# Nanobody substitutions against a GatB/YqeY domain protein

The target was a bacterial GatB/YqeY domain-containing protein, or possibly one domain of it.

Target sequence: MSLLERVQKDMVSAMKAKEELRLNAIRMIKAALLKHKADTMQEADEAAEMKILSSLIKQRRESADMFRKGGREDQALKEEAELKLIEGYMPAAAGEEEIERAIEAAMAETGITSLKQMGVVMKAAQAKLAGKRVDGKAMSEKVRSKLS

The site was mostly helical and drew on two stretches of the target, Ala17 to Asn24 and Arg68 to Leu85, where charged side chains surrounded leucines and alanines. The binder was a 125-residue nanobody.

Starting sequence: QVQLVESGGGVVQPGRSLRLSCAASGSNFVILKMGWYRQAPGKQRELVASIRIVDGKRNYADSVKGRFTISRDNSKNTMYLQMNSLKPEDTAVYYCYAKVVSLKSTSDSNVEKYWGQGTQVTVSS

Numbering runs sequentially along each chain and follows no antibody scheme. All structures were modeled, and the binding effects estimated from them have not been tested by experiment. Each round compared a substitution in the binder with the reference, the best design up to that point.

## Round 1: T106L

T106L, in CDR3, was predicted to leave binding about the same. Thr106 rested against the target's Glu20. The larger leucine also reached Leu21 and Asn24, and its backbone hydrogen-bonded to Lys78. These additions brought no clear benefit, so the starting design remained the reference.

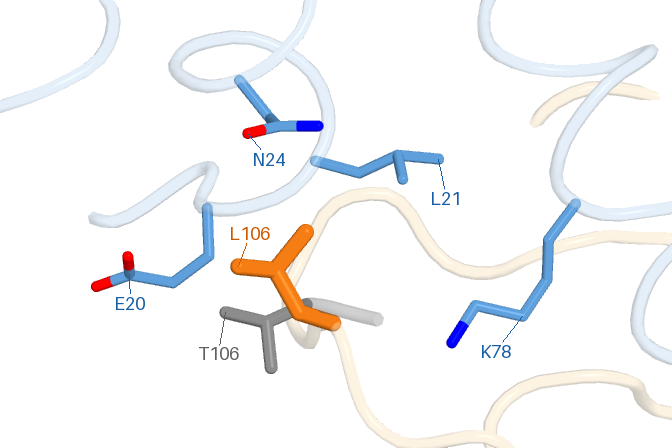
T106L with target Glu20, Leu21, Asn24 and Lys78; in the close-ups, the old side chain is gray, the new one orange and target residues blue. Only one of the repeated predictions is pictured each time, with dashes for its possible hydrogen bonds; the description keeps to bonds found in a majority of the models.

## Round 2: K33R

Predicted binding hardly changed with K33R in CDR1. Lys33 formed a salt bridge with the target's Glu73, whereas arginine, despite carrying the same charge, only grazed it. This suggested that the bridge contributed little. Lysine was retained.

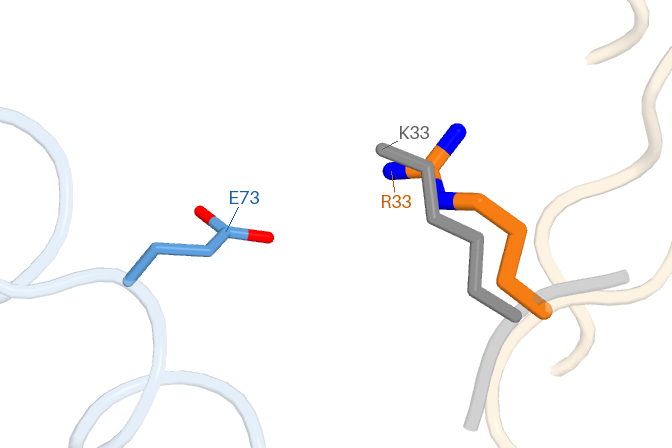
K33R beside the target's Glu73.

## Round 3: L103A

The CDR3 substitution L103A was predicted to weaken binding greatly and was discarded. Leu103 lay against the target's Glu19 and Leu85, while its backbone hydrogen-bonded to the backbone at Glu20 and Leu21. The alanine variant could not be placed reliably on the target. A methyl group may have provided too little nonpolar surface to seat the loop.

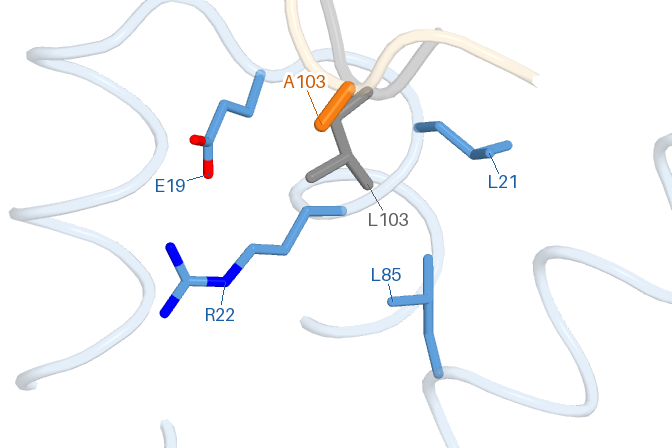
L103A with target Glu19, Leu21, Arg22 and Leu85.

## Round 4: L103H

L103H, at the same CDR3 position, was predicted to weaken binding sharply. No dependable binding arrangement emerged, and leucine stayed. Histidine had ample bulk, but its flat, polar ring was probably a poor replacement for an aliphatic group between the target's Glu19 and Leu85.

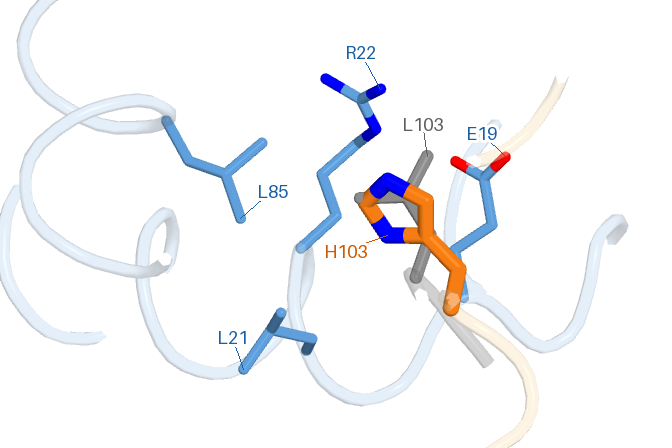
L103H laid onto the earlier design's pose, with target Glu19, Leu21, Arg22 and Leu85.

## Round 5: L32F

In CDR1, L32F was predicted to weaken binding substantially and was rejected. Leu32 sat on a target helix, against Leu77, Glu80 and Ala81. With phenylalanine, the complex had no trustworthy pose. Both residues are hydrophobic, so the likely difficulty was fitting a larger, rigid ring against the helix.

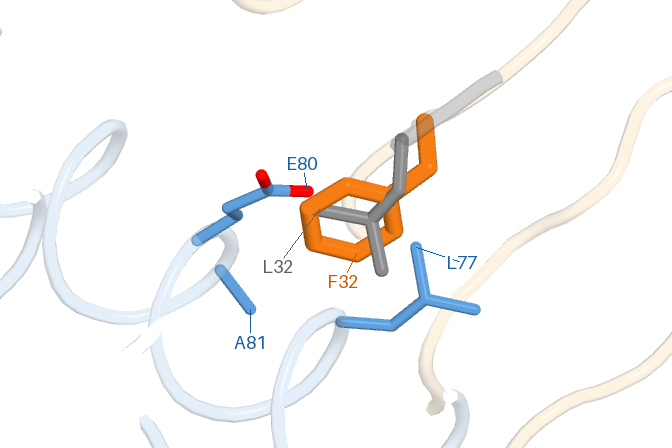
L32F with target Leu77, Glu80 and Ala81.

## Round 6: V54K

A large weakening of binding was predicted for V54K in CDR2, and valine was kept. Val54 nestled against the target's Glu80, Leu83 and Lys84. Lysine exchanged that packing for a salt bridge with Glu80 and came near the like charge of the target's Arg68.

Distant contacts also moved. The binder's Asn28 met target Glu19, its Asp108 paired with target Arg72, and its Ser107 lost a backbone hydrogen bond to target Lys78. The nanobody appeared to have shifted, perhaps because a long, charged side chain could not occupy valine's place.

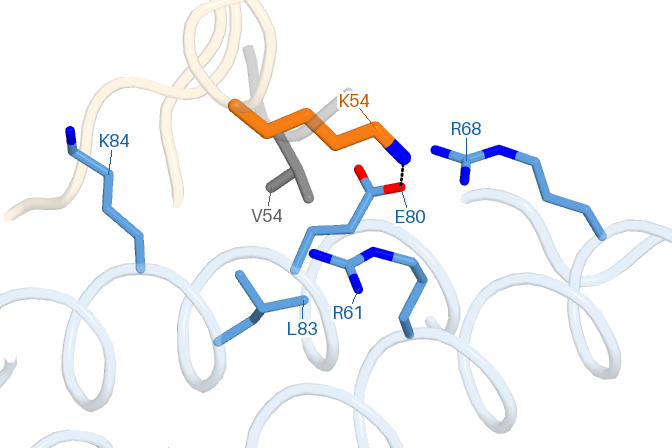
V54K with target Arg61, Arg68, Glu80, Leu83 and Lys84.

## Round 7: L32E

L32E, in CDR1, was predicted to weaken binding severely and was dropped. The variant had no reliable placement. Glutamate would have brought a charge to the nonpolar patch at the target's Leu77 and Ala81, close to the equally negative Glu80. Together with round 5, this suggested that both shape and hydrophobicity mattered here.

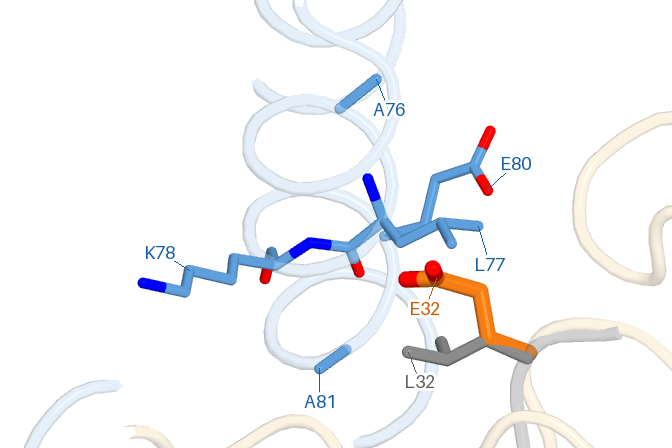
L32E laid onto the earlier design's pose, with target Ala76, Leu77, Lys78, Glu80 and Ala81.

## Round 8: K99R

K99R, in CDR3, was predicted to strengthen binding, and the variant became the reference. Lys99 only skimmed the target's Asp74 and Leu77. Arginine formed a salt bridge with Asp74 and lay against Leu77, plausibly because its longer side chain and broad guanidinium group could serve both partners. Nearby, the binder's Val111 gained contact with target Lys78, while its Val101 left target Ala81.

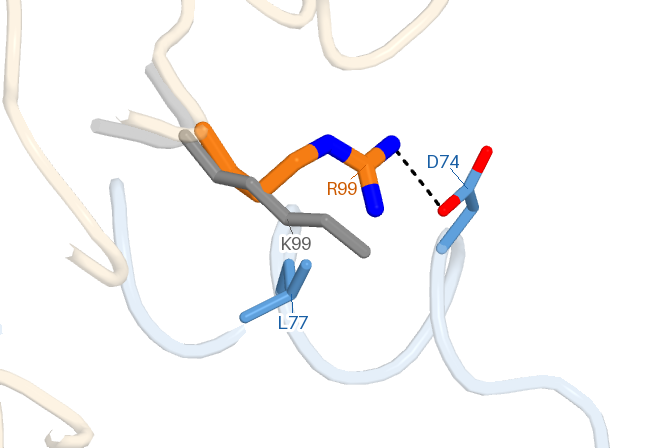
K99R with the target's Asp74 and Leu77.

## Round 9: D108L

The CDR3 substitution D108L was predicted to weaken binding, so aspartate remained. Asp108 made only marginal contact with the target's Lys78. Leu108 gained a backbone hydrogen bond to that lysine, while the binder's Val54 lost contact with target Lys84. Removing a negative charge near Lys78 may have cost more than the hydrogen bond returned.

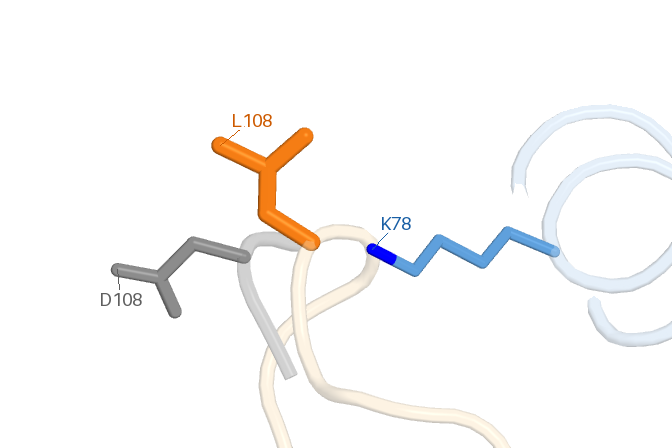
D108L beside the target's Lys78.

## Round 10: T106L

On the reference carrying Arg99, T106L made no appreciable difference to predicted binding and was not adopted. Leucine again extended this CDR3 contact from the target's Glu20 to Leu21 and Asn24, with a backbone hydrogen bond to Lys78. The binder's Asp108 gained a salt bridge with Lys78, and its Val101 moved from Leu21 to Leu77 and Ala81. However, binder residues Ser105 and Ser109 lost backbone hydrogen bonds, so gains and losses may have canceled.

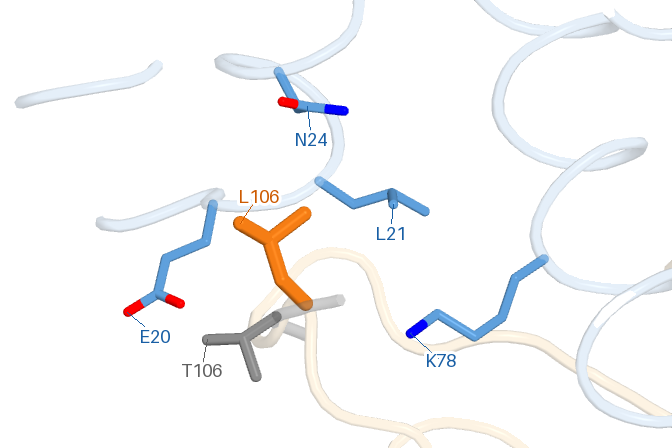
T106L with target Glu20, Leu21, Asn24 and Lys78.

## Round 11: L103V

With L103V in CDR3, binding was predicted to stay much as it was, and the reference stood. Leu103 here touched the target's Glu19, Arg22 and Leu85. Valine retained Glu19 and the backbone hydrogen bonds to Glu20 and Leu21, and the binder's Lys104 also settled against Glu19. Reaching Leu85 therefore seemed dispensable. Unlike alanine, a branched aliphatic side chain was apparently enough to support the backbone pairing.

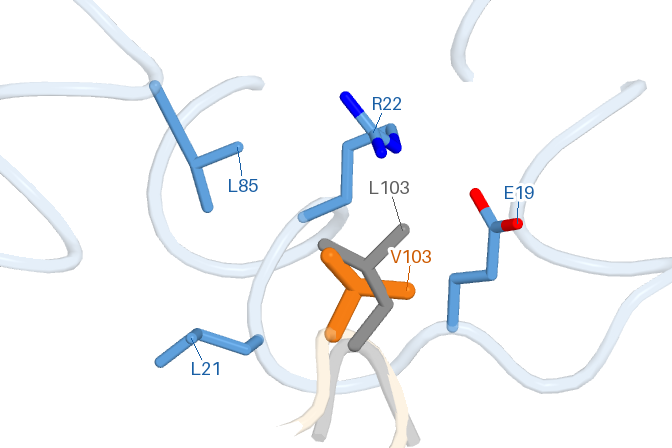
L103V with target Glu19, Leu21, Arg22 and Leu85.

## Round 12: L103Q

L103Q, in CDR3, was predicted to weaken binding markedly and was set aside. Leucine's packing and backbone pairing around the target's Glu19 to Arg22 gave way to an uncertain pose. Glutamine is close to leucine in size but ends in a polar amide. Across the variants tried, this position appeared to need a nonpolar side chain larger than alanine's.

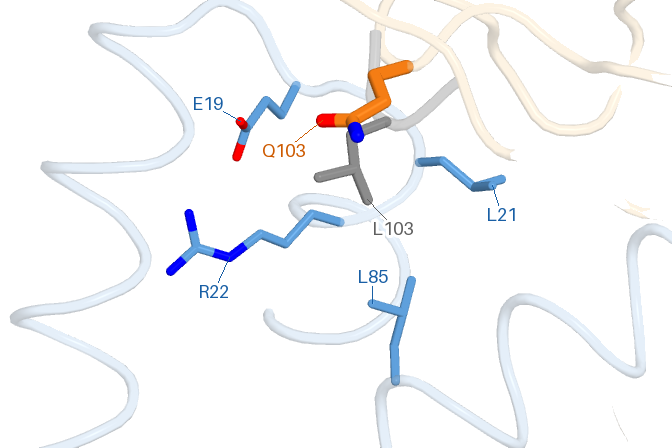
L103Q with target Glu19, Leu21, Arg22 and Leu85.

## Round 13: I53K

I53K, in CDR2, was predicted to be roughly neutral for binding, and isoleucine stayed. Both side chains leaned on the target's Lys84. Lysine's hydrocarbon stem may have supplied the same contact while its charge faced solvent. This contrasted with the predicted cost of lysine at the binder's neighboring position 54.

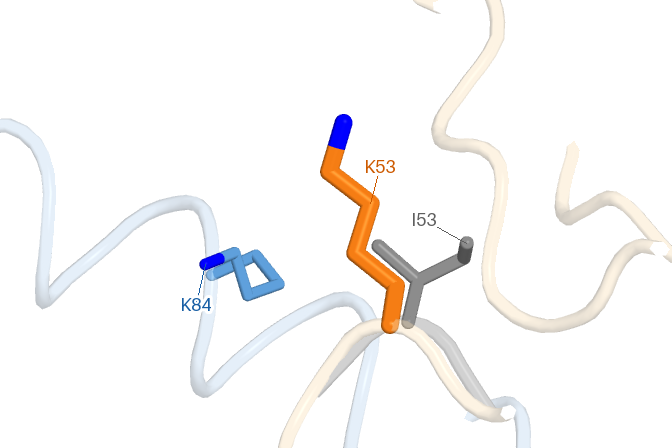
I53K beside the target's Lys84.

## Round 14: S102L

No clear change in binding was predicted for S102L in CDR3, which was not carried forward. Ser102 brushed the target's Leu21, and leucine found no consistent partner. The binder's Val101 and Leu103 gained packing, while its Arg52, Ile53 and Val54 each lost some. The added hydrophobic bulk seemed only to redistribute contacts.

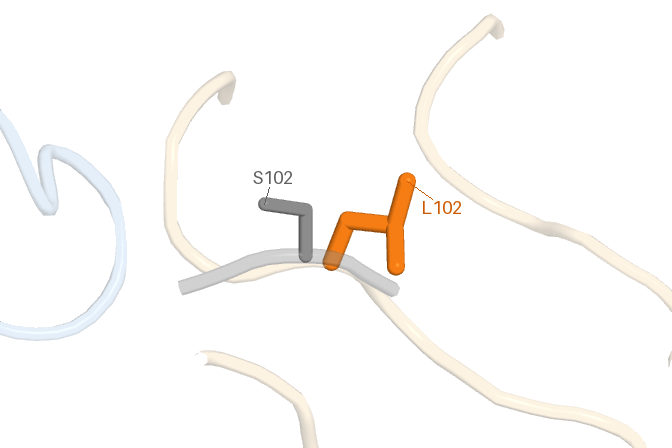
S102L, with no target residue close enough to be drawn.

## Round 15: S107G

The CDR3 substitution S107G left predicted binding essentially unchanged, and serine was retained. Ser107 lay at the fringe of the target's Asn24 and Lys78. Glycine hydrogen-bonded to Lys78 through its backbone, an interaction that requires no side chain. The serine hydroxyl thus appeared to contribute little.

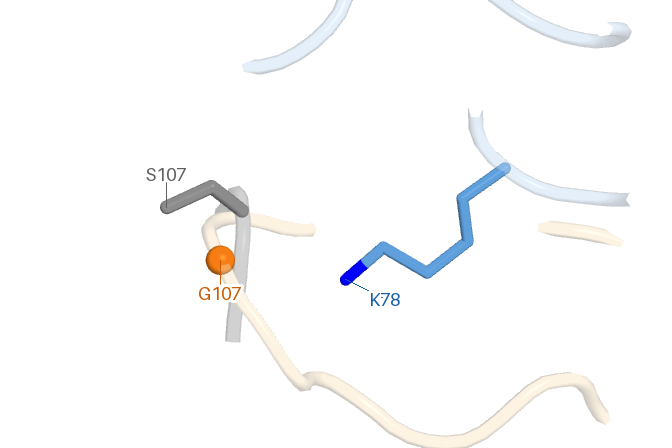
S107G beside the target's Lys78.

## Round 16: K33I

In CDR1, K33I was predicted to strengthen binding and gave a new reference. Isoleucine traded lysine's salt bridge with the target's Glu73 for packing against Leu77. Covering a nonpolar side chain was probably worth more than an exposed ion pair, consistent with the bridge's seeming unimportance in round 2.

Elsewhere, the binder's Val101 moved from target Leu21 to Leu77 and Ala81, and its Thr106 reached Leu21. Its Ile53 lost contact with Lys84, and its Ser105 lost backbone pairing with Leu21. Val101 had gained the same contacts in neutral rounds, making the isoleucine's own packing the likelier explanation.

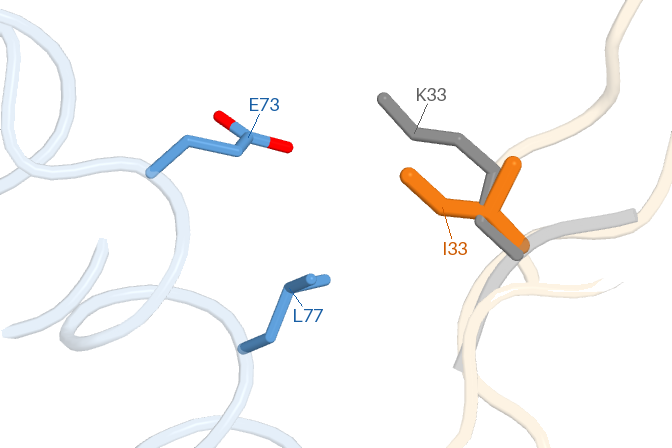
K33I with the target's Glu73 and Leu77.

## Round 17: T106L

Added to the reference carrying Ile33 and Arg99, T106L was predicted to neither strengthen nor weaken binding appreciably. Thr106 in CDR3 already touched the target's Glu20 and Leu21 and hydrogen-bonded to Lys78 through its backbone. Leucine added only Asn24, which apparently mattered little, and threonine was kept.

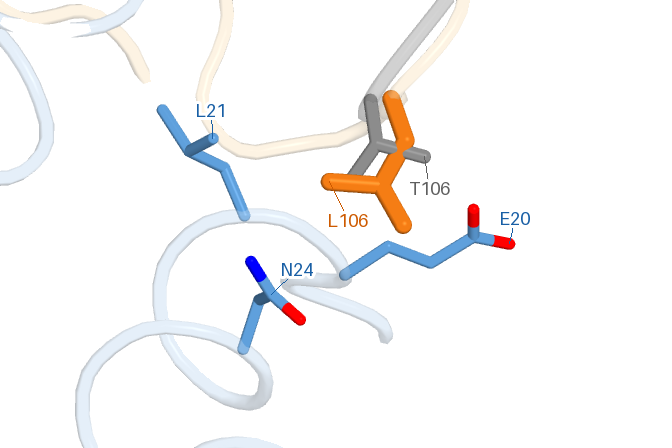
T106L with target Glu20, Leu21 and Asn24.

## The final design

The best design carried K33I+K99R. It was predicted to bind more strongly than the starting nanobody, although its modeled interface was only moderately certain.

Final sequence: QVQLVESGGGVVQPGRSLRLSCAASGSNFVILIMGWYRQAPGKQRELVASIRIVDGKRNYADSVKGRFTISRDNSKNTMYLQMNSLKPEDTAVYYCYARVVSLKSTSDSNVEKYWGQGTQVTVSS

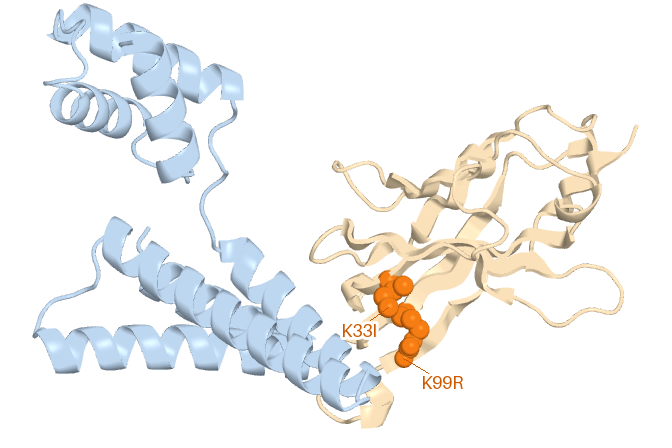
The whole final complex, with the target pale blue, the binder pale orange and side chains that differ from the start as orange spheres.

## What the target wanted from a binder

The predictions favored aliphatic coverage of the target helix around Leu77 and Ala81. The binder's Leu32 and Ile33 supplied it, alongside Val30, Val101 and Val111, which were never varied. Compact, nonpolar Val54 suited the adjoining surface at the target's Glu80 and Lys84. At the other stretch of the site, leucine or valine at binder position 103 accompanied backbone pairing with target Glu20 and Leu21.

Charge was favored selectively. The binder's Arg99 paired with target Asp74 while also covering Leu77, and its Asp108 formed a salt bridge with target Lys78 in the final model. The bridge to target Glu73 was expendable. Binder positions 53, 102, 106 and 107 tolerated the substitutions tried without predicted gain.

The changes to avoid in the binder, according to the predictions, were an aromatic or acidic residue at 32, lysine at 54, alanine or a polar residue at 103, and leucine in place of Asp108.